# Changing a nanobody against beta-lactamase

The target is beta-lactamase, possibly a single domain of it: MFKEGSPIAYDAPAELKKWPSLKGERQKDRGPPYMVYNGTLADCVRELMGKPIKGISLYDIMTKPQAAFDQTVLSPGDAAEIAMRKDFPKA

The starting nanobody, numbered sequentially rather than by an antibody scheme, is: QLQLVESGGGLVQAGGSMRLSCAASGSDIFNIMGWHRQAPGKQRELVAAIFNEYKYYDDSVKGRFTISRDNTKNTVYLQMNSLKVEDTAVYYCAREKFSHGTITLYWGQGTQVTVSS

The predicted pose of the binder on its target:
Amino acid sequence: MFKEGSPIAYDAPAELKKWPSLKGERQKDRGPPYMVYNGTLADCVRELMGKPIKGISLYDIMTKPQAAFDQTVLSPGDAAEIAMRKDFPKA
Amino acid sequence: QLQLVESGGGLVQAGGSMRLSCAASGSDIFNIMGWHRQAPGKQRELVAAIFNEYKYYDDSVKGRFTISRDNTKNTVYLQMNSLKVEDTAVYYCAREKFSHGTITLYWGQGTQVTVSS
């Protein structure tokens, strides 16, 4: 996921979005994901990682590409990896 | 191809204990790993899940079941204590893999757990 040796810009803008669901599964035909939180990338990671594990898979973080990664959509797995970095800013 | 291999099911008396294992190919620390069960004529239900350091239990099993993980073996366990007849079901290991805004759910073949009174 992340390019080795590249710093993450934790202050970059980001949004936490939630997909519509039925029985805990994403329902793409019920519309696009909707914003439930916005802030910095670090804020969104902390917000997502605080969600209950049941249903956490319904969330994504939307952000812009950086030197460390090319993706604009970060999954809960990506957020967990970011949160485990030694340089991750604690709240 | 991801493969999930369950083991440890069988017959046990009510009040007994049993441990289920689920071996997965590849690392599972950044995916949700879980156990679901399906009793005859009922829908499959989530029993327990583990994601990073976090664990979830259905209320019907809290205090009796424990989910754990051995990251060196990519294996997830379900320790089931104080078993009840109502726990009788086929237990399925599941992996929720995240990719580009989508979720792919992988299932094991299931293992029968039968609790006799």

All structures and binding effects described here are predicted by computer, not measured at the bench.

Trial 1. With the starting design as the reference, Phe30Leu in CDR1 is paired with Ile50Arg in CDR2. Phe30 rests against the target's helical Ala80, Glu81 and Met84, while Ile50 grazes target Ile53. The predicted effect is negative. The variant cannot be placed reliably on the target, so contacts offer no explanation.

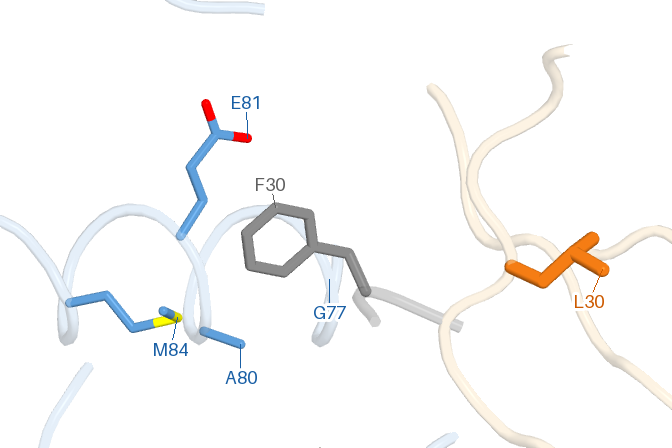
Phe30Leu overlaid on the reference pose near target Gly77, Ala80, Glu81 and Met84, with the old side chain gray, the new one orange and target residues blue. Here and below, any dashes link polar atoms that lie close in one sampled model; a bond that most other predictions lack is treated as absent in the text.

Trial 2. Ile29Met alters a CDR1 residue that brushes target Met84, and Ile103Leu a CDR3 residue lying against target Arg26 and Ser57. The pair comes out behind in the prediction. Both changes preserve hydrophobic character, yet no dependable binding geometry emerges, and neither can be singled out.

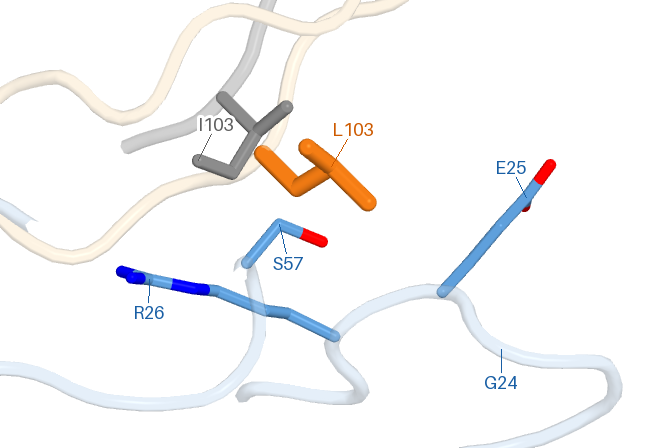
Ile103Leu overlaid on the reference pose, with target Gly24, Glu25, Arg26 and Ser57.

Trial 3. Phe98Tyr adds a hydroxyl to a CDR3 ring nestled among target Ser57, Ser75, Pro76 and Gly77. This is expected to hurt. The new pose is uncertain, but the site may lack room or a hydrogen-bond partner for the hydroxyl.

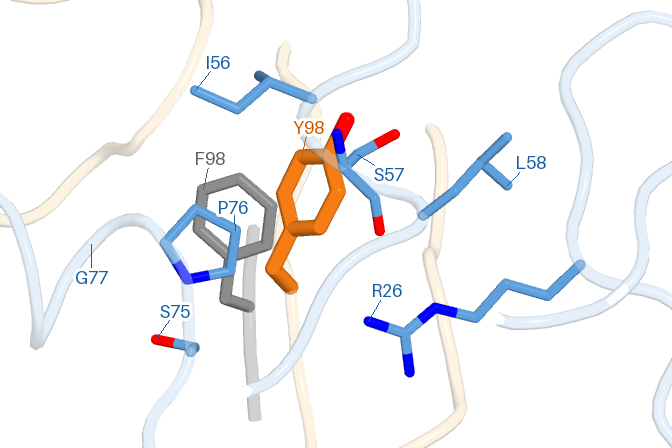
Phe98Tyr overlaid on the reference pose, with target Arg26, Ile56, Ser57, Leu58, Ser75, Pro76 and Gly77.

Trial 4. Ile29Phe puts an aromatic ring where the binder only just reaches target Met84. The change is predicted to be damaging. Without a trustworthy model of the complex, the cause stays open.

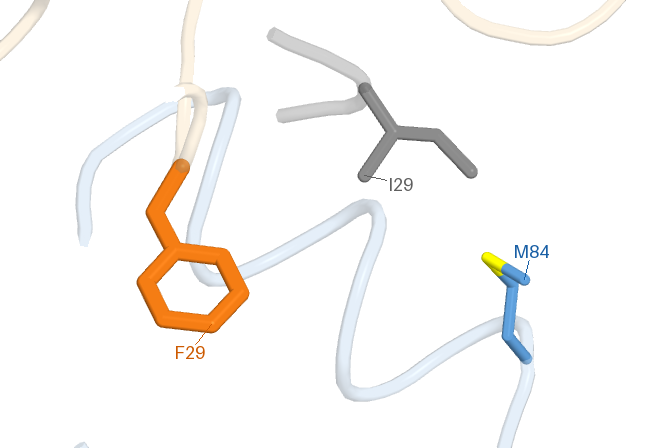
Ile29Phe overlaid on the reference pose, with target Met84.

Trial 5. Phe30Ser replaces the ring covering target Ala80, Glu81 and Met84 with a small polar group. The predicted effect is neutral, and the reference stays. The binder adopts a different pose in which Ser30 has no lasting target contact, so the tie says little about the ring's value in the original arrangement.

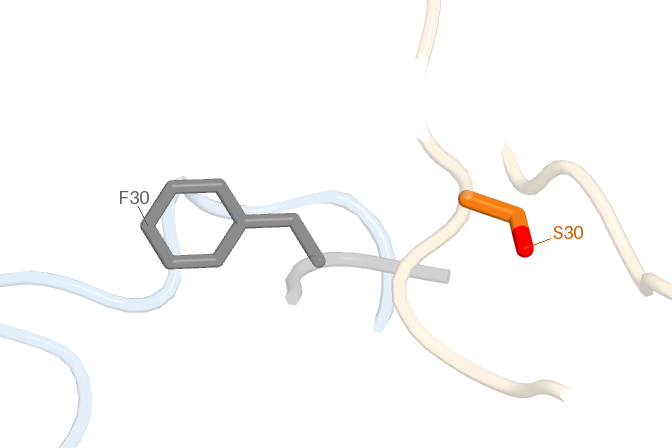
Phe30Ser with the old binder overlaid on the new pose, and no target residue near enough to draw.

Trial 6. Tyr54Arg exchanges a CDR2 ring that leans on target Met49 for a long, positively charged side chain. The predicted effect is strongly positive, and this variant becomes the reference. Arg54 hydrogen-bonds to the backbone of target Met49 and Lys51 and lies along target Ile53, while binder Phe51 loses its contact with target Gly77. Backbone carbonyls are often exposed where a helix gives way to a loop, as here, and a flexible donor probably satisfies them better than tyrosine can.

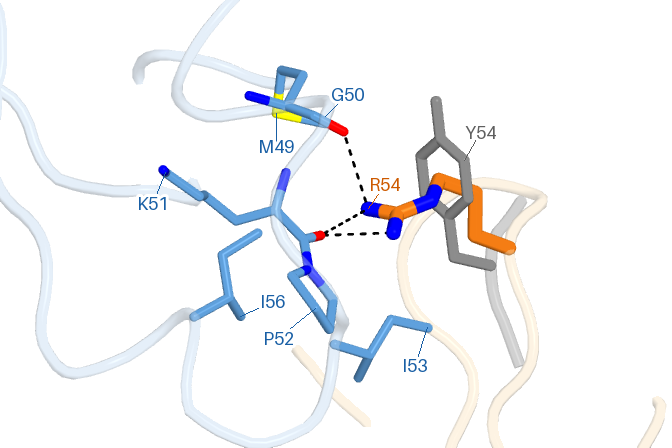
Tyr54Arg with target Met49, Gly50, Lys51, Pro52, Ile53 and Ile56.

Trial 7. Phe98Gln and Gly101Val both fall in CDR3. Phe98 sits against target Ser57 and Ser75 through Gly77, and the Gly101 backbone hydrogen-bonds to target Arg26. The variant comes out far behind in the prediction. Its placement is unresolved; losing the ring's surface, restricting a flexible glycine backbone, or both could be responsible.

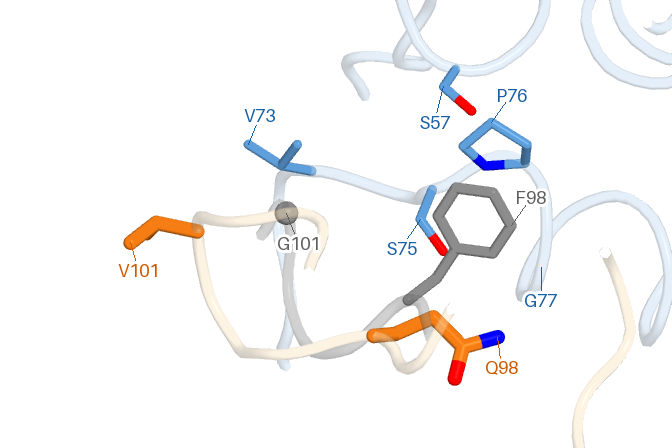
Phe98Gln and Gly101Val overlaid on the reference pose, with target Ser57, Val73, Ser75, Pro76 and Gly77.

Trial 8. Glu53Gly removes a CDR2 side chain with no persistent target contact, and Ile103Val shortens the one touching target Arg26 and Ser57. Together they are expected to help, and both enter the reference. Val103 keeps the same partners and Gly53 gains none, so contacts do not explain the gain. Glycine may ease the turn beside binder Arg54, or valine may fit more comfortably.

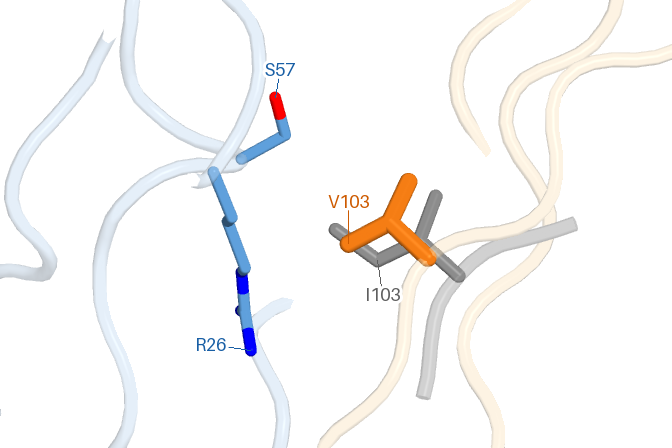
Ile103Val with target Arg26 and Ser57.

Trial 9. Phe30Glu comes with Ile32Phe in CDR1. Phe30 now covers target Gly77, Ala80, Glu81 and Met84, while Ile32 lightly touches target Ile53, Ile56 and Ser57. The predicted effect is strongly negative, and no reliable pose results. A carboxylate might be repelled by target Glu81, and a ring at binder position 32 might crowd the interface, but this trial cannot separate the two.

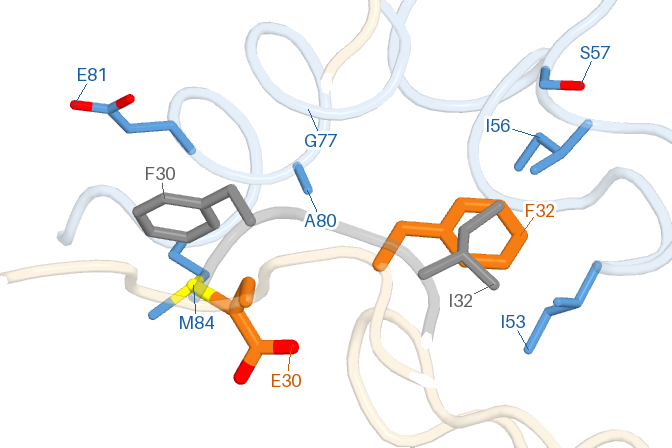
Phe30Glu and Ile32Phe with target Ile53, Ile56, Ser57, Gly77, Ala80, Glu81 and Met84.

Trial 10. Phe30Gly removes the whole side chain facing target Gly77, Ala80, Glu81 and Met84. It is expected to hurt. Gly30 retains only a glancing contact with target Gly77. Lost packing plausibly contributes, although serine also gave up those contacts and managed a tie in a different pose.

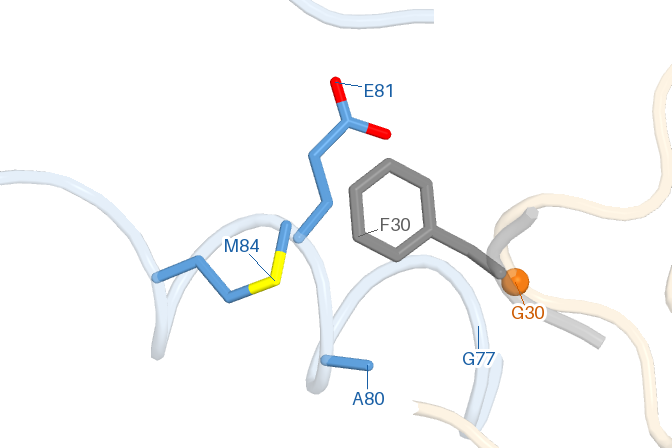
Phe30Gly with target Gly77, Ala80, Glu81 and Met84.

Trial 11. Arg54Trp replaces the residue that bonds to the backbone of target Met49 and Lys51 and contacts target Ile53. This is predicted to be severely damaging. Trp54 simply rests on Met49, much as tyrosine did. Both aromatics miss the backbone bonds, suggesting that this site rewards a well-placed, positively charged donor over bulk.

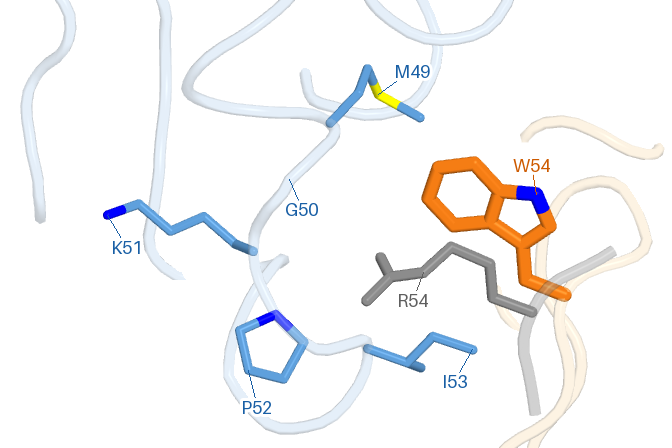
Arg54Trp with target Met49, Gly50, Lys51, Pro52 and Ile53.

Trial 12. Asn52Val and Glu96Leu make two polar residues hydrophobic. Asn52 in CDR2 meets target Met49 and Ala80, and Glu96 in CDR3 hydrogen-bonds to target Ser57. In the prediction, the pair falls far behind. The binder shifts, bringing Val52 against target Ile56 and Pro76 and leaving Leu96 without a steady partner. Leucine's inability to hydrogen-bond through its side chain may matter, though either change could drive the rearrangement.

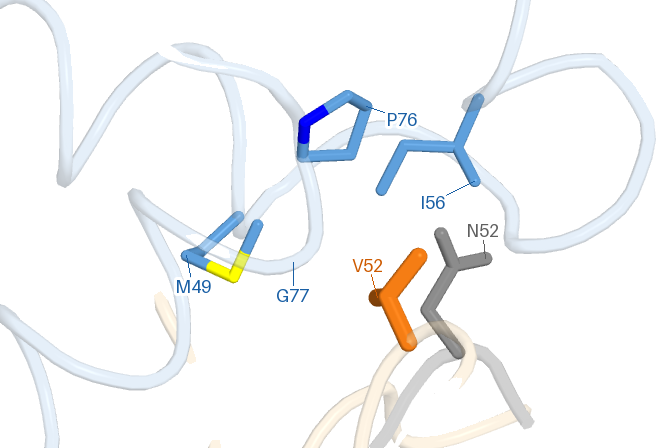
Asn52Val with the old binder overlaid on the new pose, showing target Met49, Ile56, Pro76 and Gly77.

Trial 13. Arg54Lys substitutes an amine for the guanidinium that bonds to the backbone of target Met49 and Lys51, beside Ile53. It is predicted to be tolerated, roughly matching the reference, which keeps arginine. Lys54 preserves the Met49 bond and the Ile53 contact, but not the Lys51 bond. A long, positive donor thus seems more important than the second hydrogen bond.

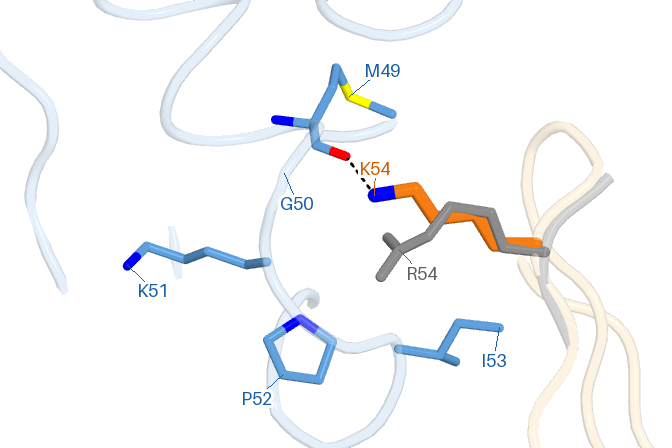
Arg54Lys with target Met49, Gly50, Lys51, Pro52 and Ile53.

Trial 14. Phe30Leu, now alone, places a branched side chain where the ring meets target Gly77, Ala80, Glu81 and Met84. The predicted effect is negative. Leu30 reaches only Ala80 and Glu81, while the binder's framework Leu46 picks up target Lys54. Leucine may follow the helix surface less well than a flat ring, though the serine result shows that size alone does not decide.

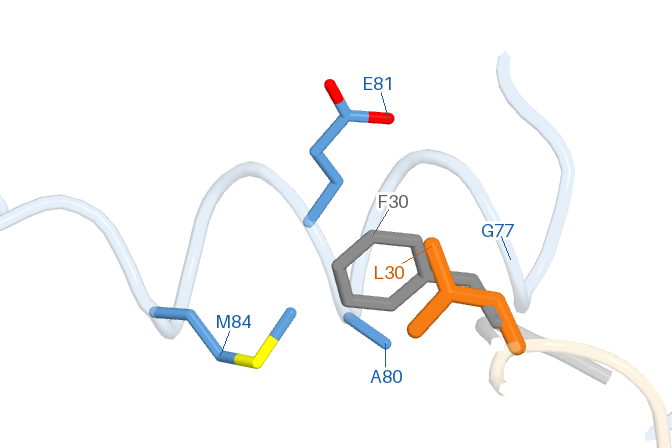
Phe30Leu with target Gly77, Ala80, Glu81 and Met84.

Trial 15. Lys55Val changes a CDR2 residue that skims target Ile53, and Val103Tyr enlarges the side chain against target Arg26 and Ser57. The combination is predicted to be damaging. Val55 still skims Ile53, and Tyr103 keeps both partners while adding a hydrogen bond to the backbone of target Gly24. These contacts do not account for the setback: an extra bond need not improve a design.

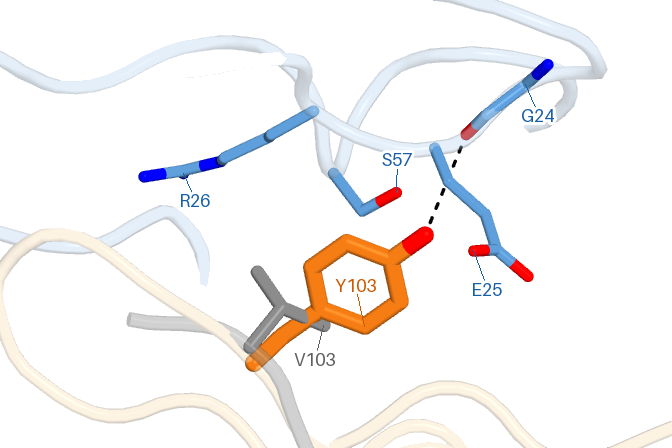
Val103Tyr with target Gly24, Glu25, Arg26 and Ser57.

Trial 16. Tyr56Glu and Thr102Asp introduce two negative charges. Tyr56 in CDR2 lies against target Ile53 and Lys54, and Thr102 in CDR3 scarcely reaches target Arg26 and Lys28. The pair is predicted to be advantageous and joins the reference. Glu56 contacts target Pro52 and Ile53 and hydrogen-bonds to the Ile53 backbone, while Asp102 forms a salt bridge with target Lys28. Binder Ile32 and Ala49 also close in on target Ile53, and binder Leu46 on target Lys54. Acids probably suit these two basic target loops, though each change's share is unknown.

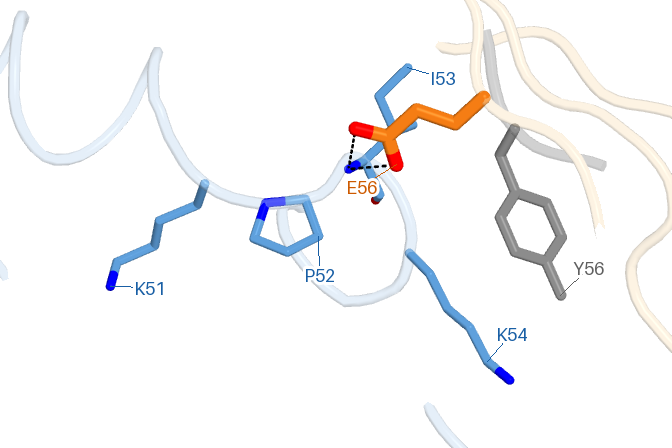
Tyr56Glu with target Lys51, Pro52, Ile53 and Lys54.

Trial 17. Phe30Ser and Asn52Gly shrink two residues that both touch target Ala80 and Met84. Phe30 also meets target Gly77 and Glu81, and Asn52 target Met49. The variant comes out about level in the prediction and is not carried forward. Ser30 contacts Gly77 and Glu81, Gly52 has no stable partner, and binder Ile32 and His100 lose their packing against target Ile53 and Gln71, respectively. Why these losses cost so little is unclear.

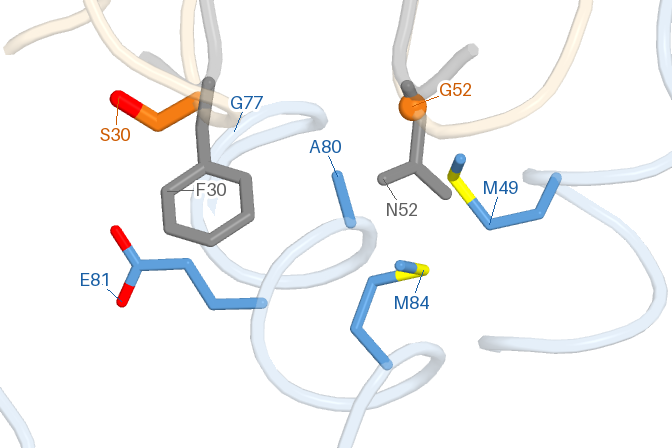
Phe30Ser and Asn52Gly with target Met49, Gly77, Ala80, Glu81 and Met84.

Trial 18. His100Arg replaces a CDR3 ring that touches target Gln71 and hydrogen-bonds to the backbone of target Val73. It is expected neither to help nor to hurt, so histidine stays. Arg100 merely brushes Val73, which suggests that the histidine's contacts are dispensable.

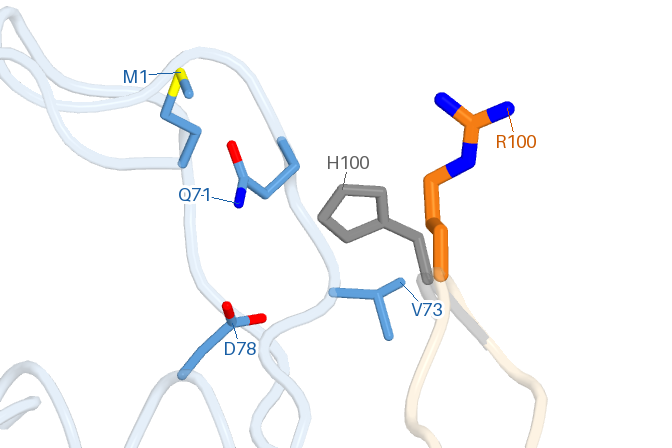
His100Arg with target Met1, Gln71, Val73 and Asp78.

The best design carries Glu53Gly, Tyr54Arg, Tyr56Glu, Thr102Asp and Ile103Val. It comes out far ahead of the start in the prediction, with a confidently modelled interface.

Its sequence is: QLQLVESGGGLVQAGGSMRLSCAASGSDIFNIMGWHRQAPGKQRELVAAIFNGRKEYDDSVKGRFTISRDNTKNTVYLQMNSLKVEDTAVYYCAREKFSHGDVTLYWGQGTQVTVSS

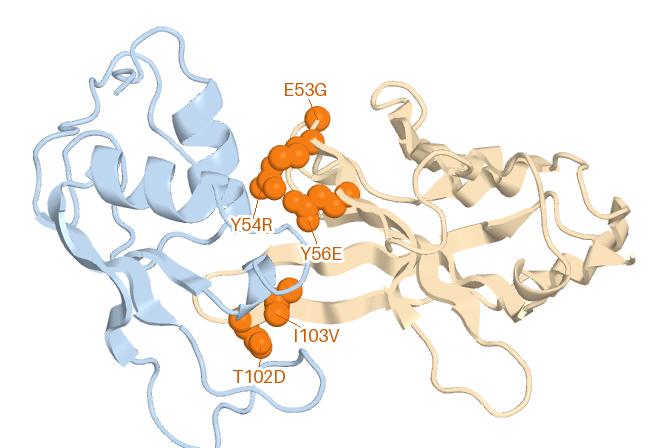
The whole final complex, with the target pale blue, the binder pale orange and side chains that differ from the start as orange spheres.

Against this target, the predictions most clearly favor a long, positively charged donor at binder position 54, reaching the target backbone around Met49. Arginine and lysine both serve, whereas tyrosine and tryptophan fare much worse. They also favor two pairs whose members are untested alone: acidic Glu56 and Asp102, facing the target's Ile53 backbone and Lys28, and compact Gly53 and Val103.

In the modelled interface, binder Ile32, Ala49 and Phe51 gather around target Ile53, Phe98 covers target Ser57 and Ser75 through Gly77, and Glu96 and Gly101 hydrogen-bond to target Ser57 and Arg26, respectively. Phenylalanine is preferred at binder position 98, where even tyrosine is expected to hurt. At binder position 30, phenylalanine beats leucine and glycine, although serine is tolerated. Position 100 accepts histidine or arginine.

The predictions argue against phenylalanine at binder position 29. They also strongly disfavor Phe30Glu with Ile32Phe, Asn52Val with Glu96Leu, and Phe98Gln with Gly101Val, though those warnings apply to the pairs rather than to any single change.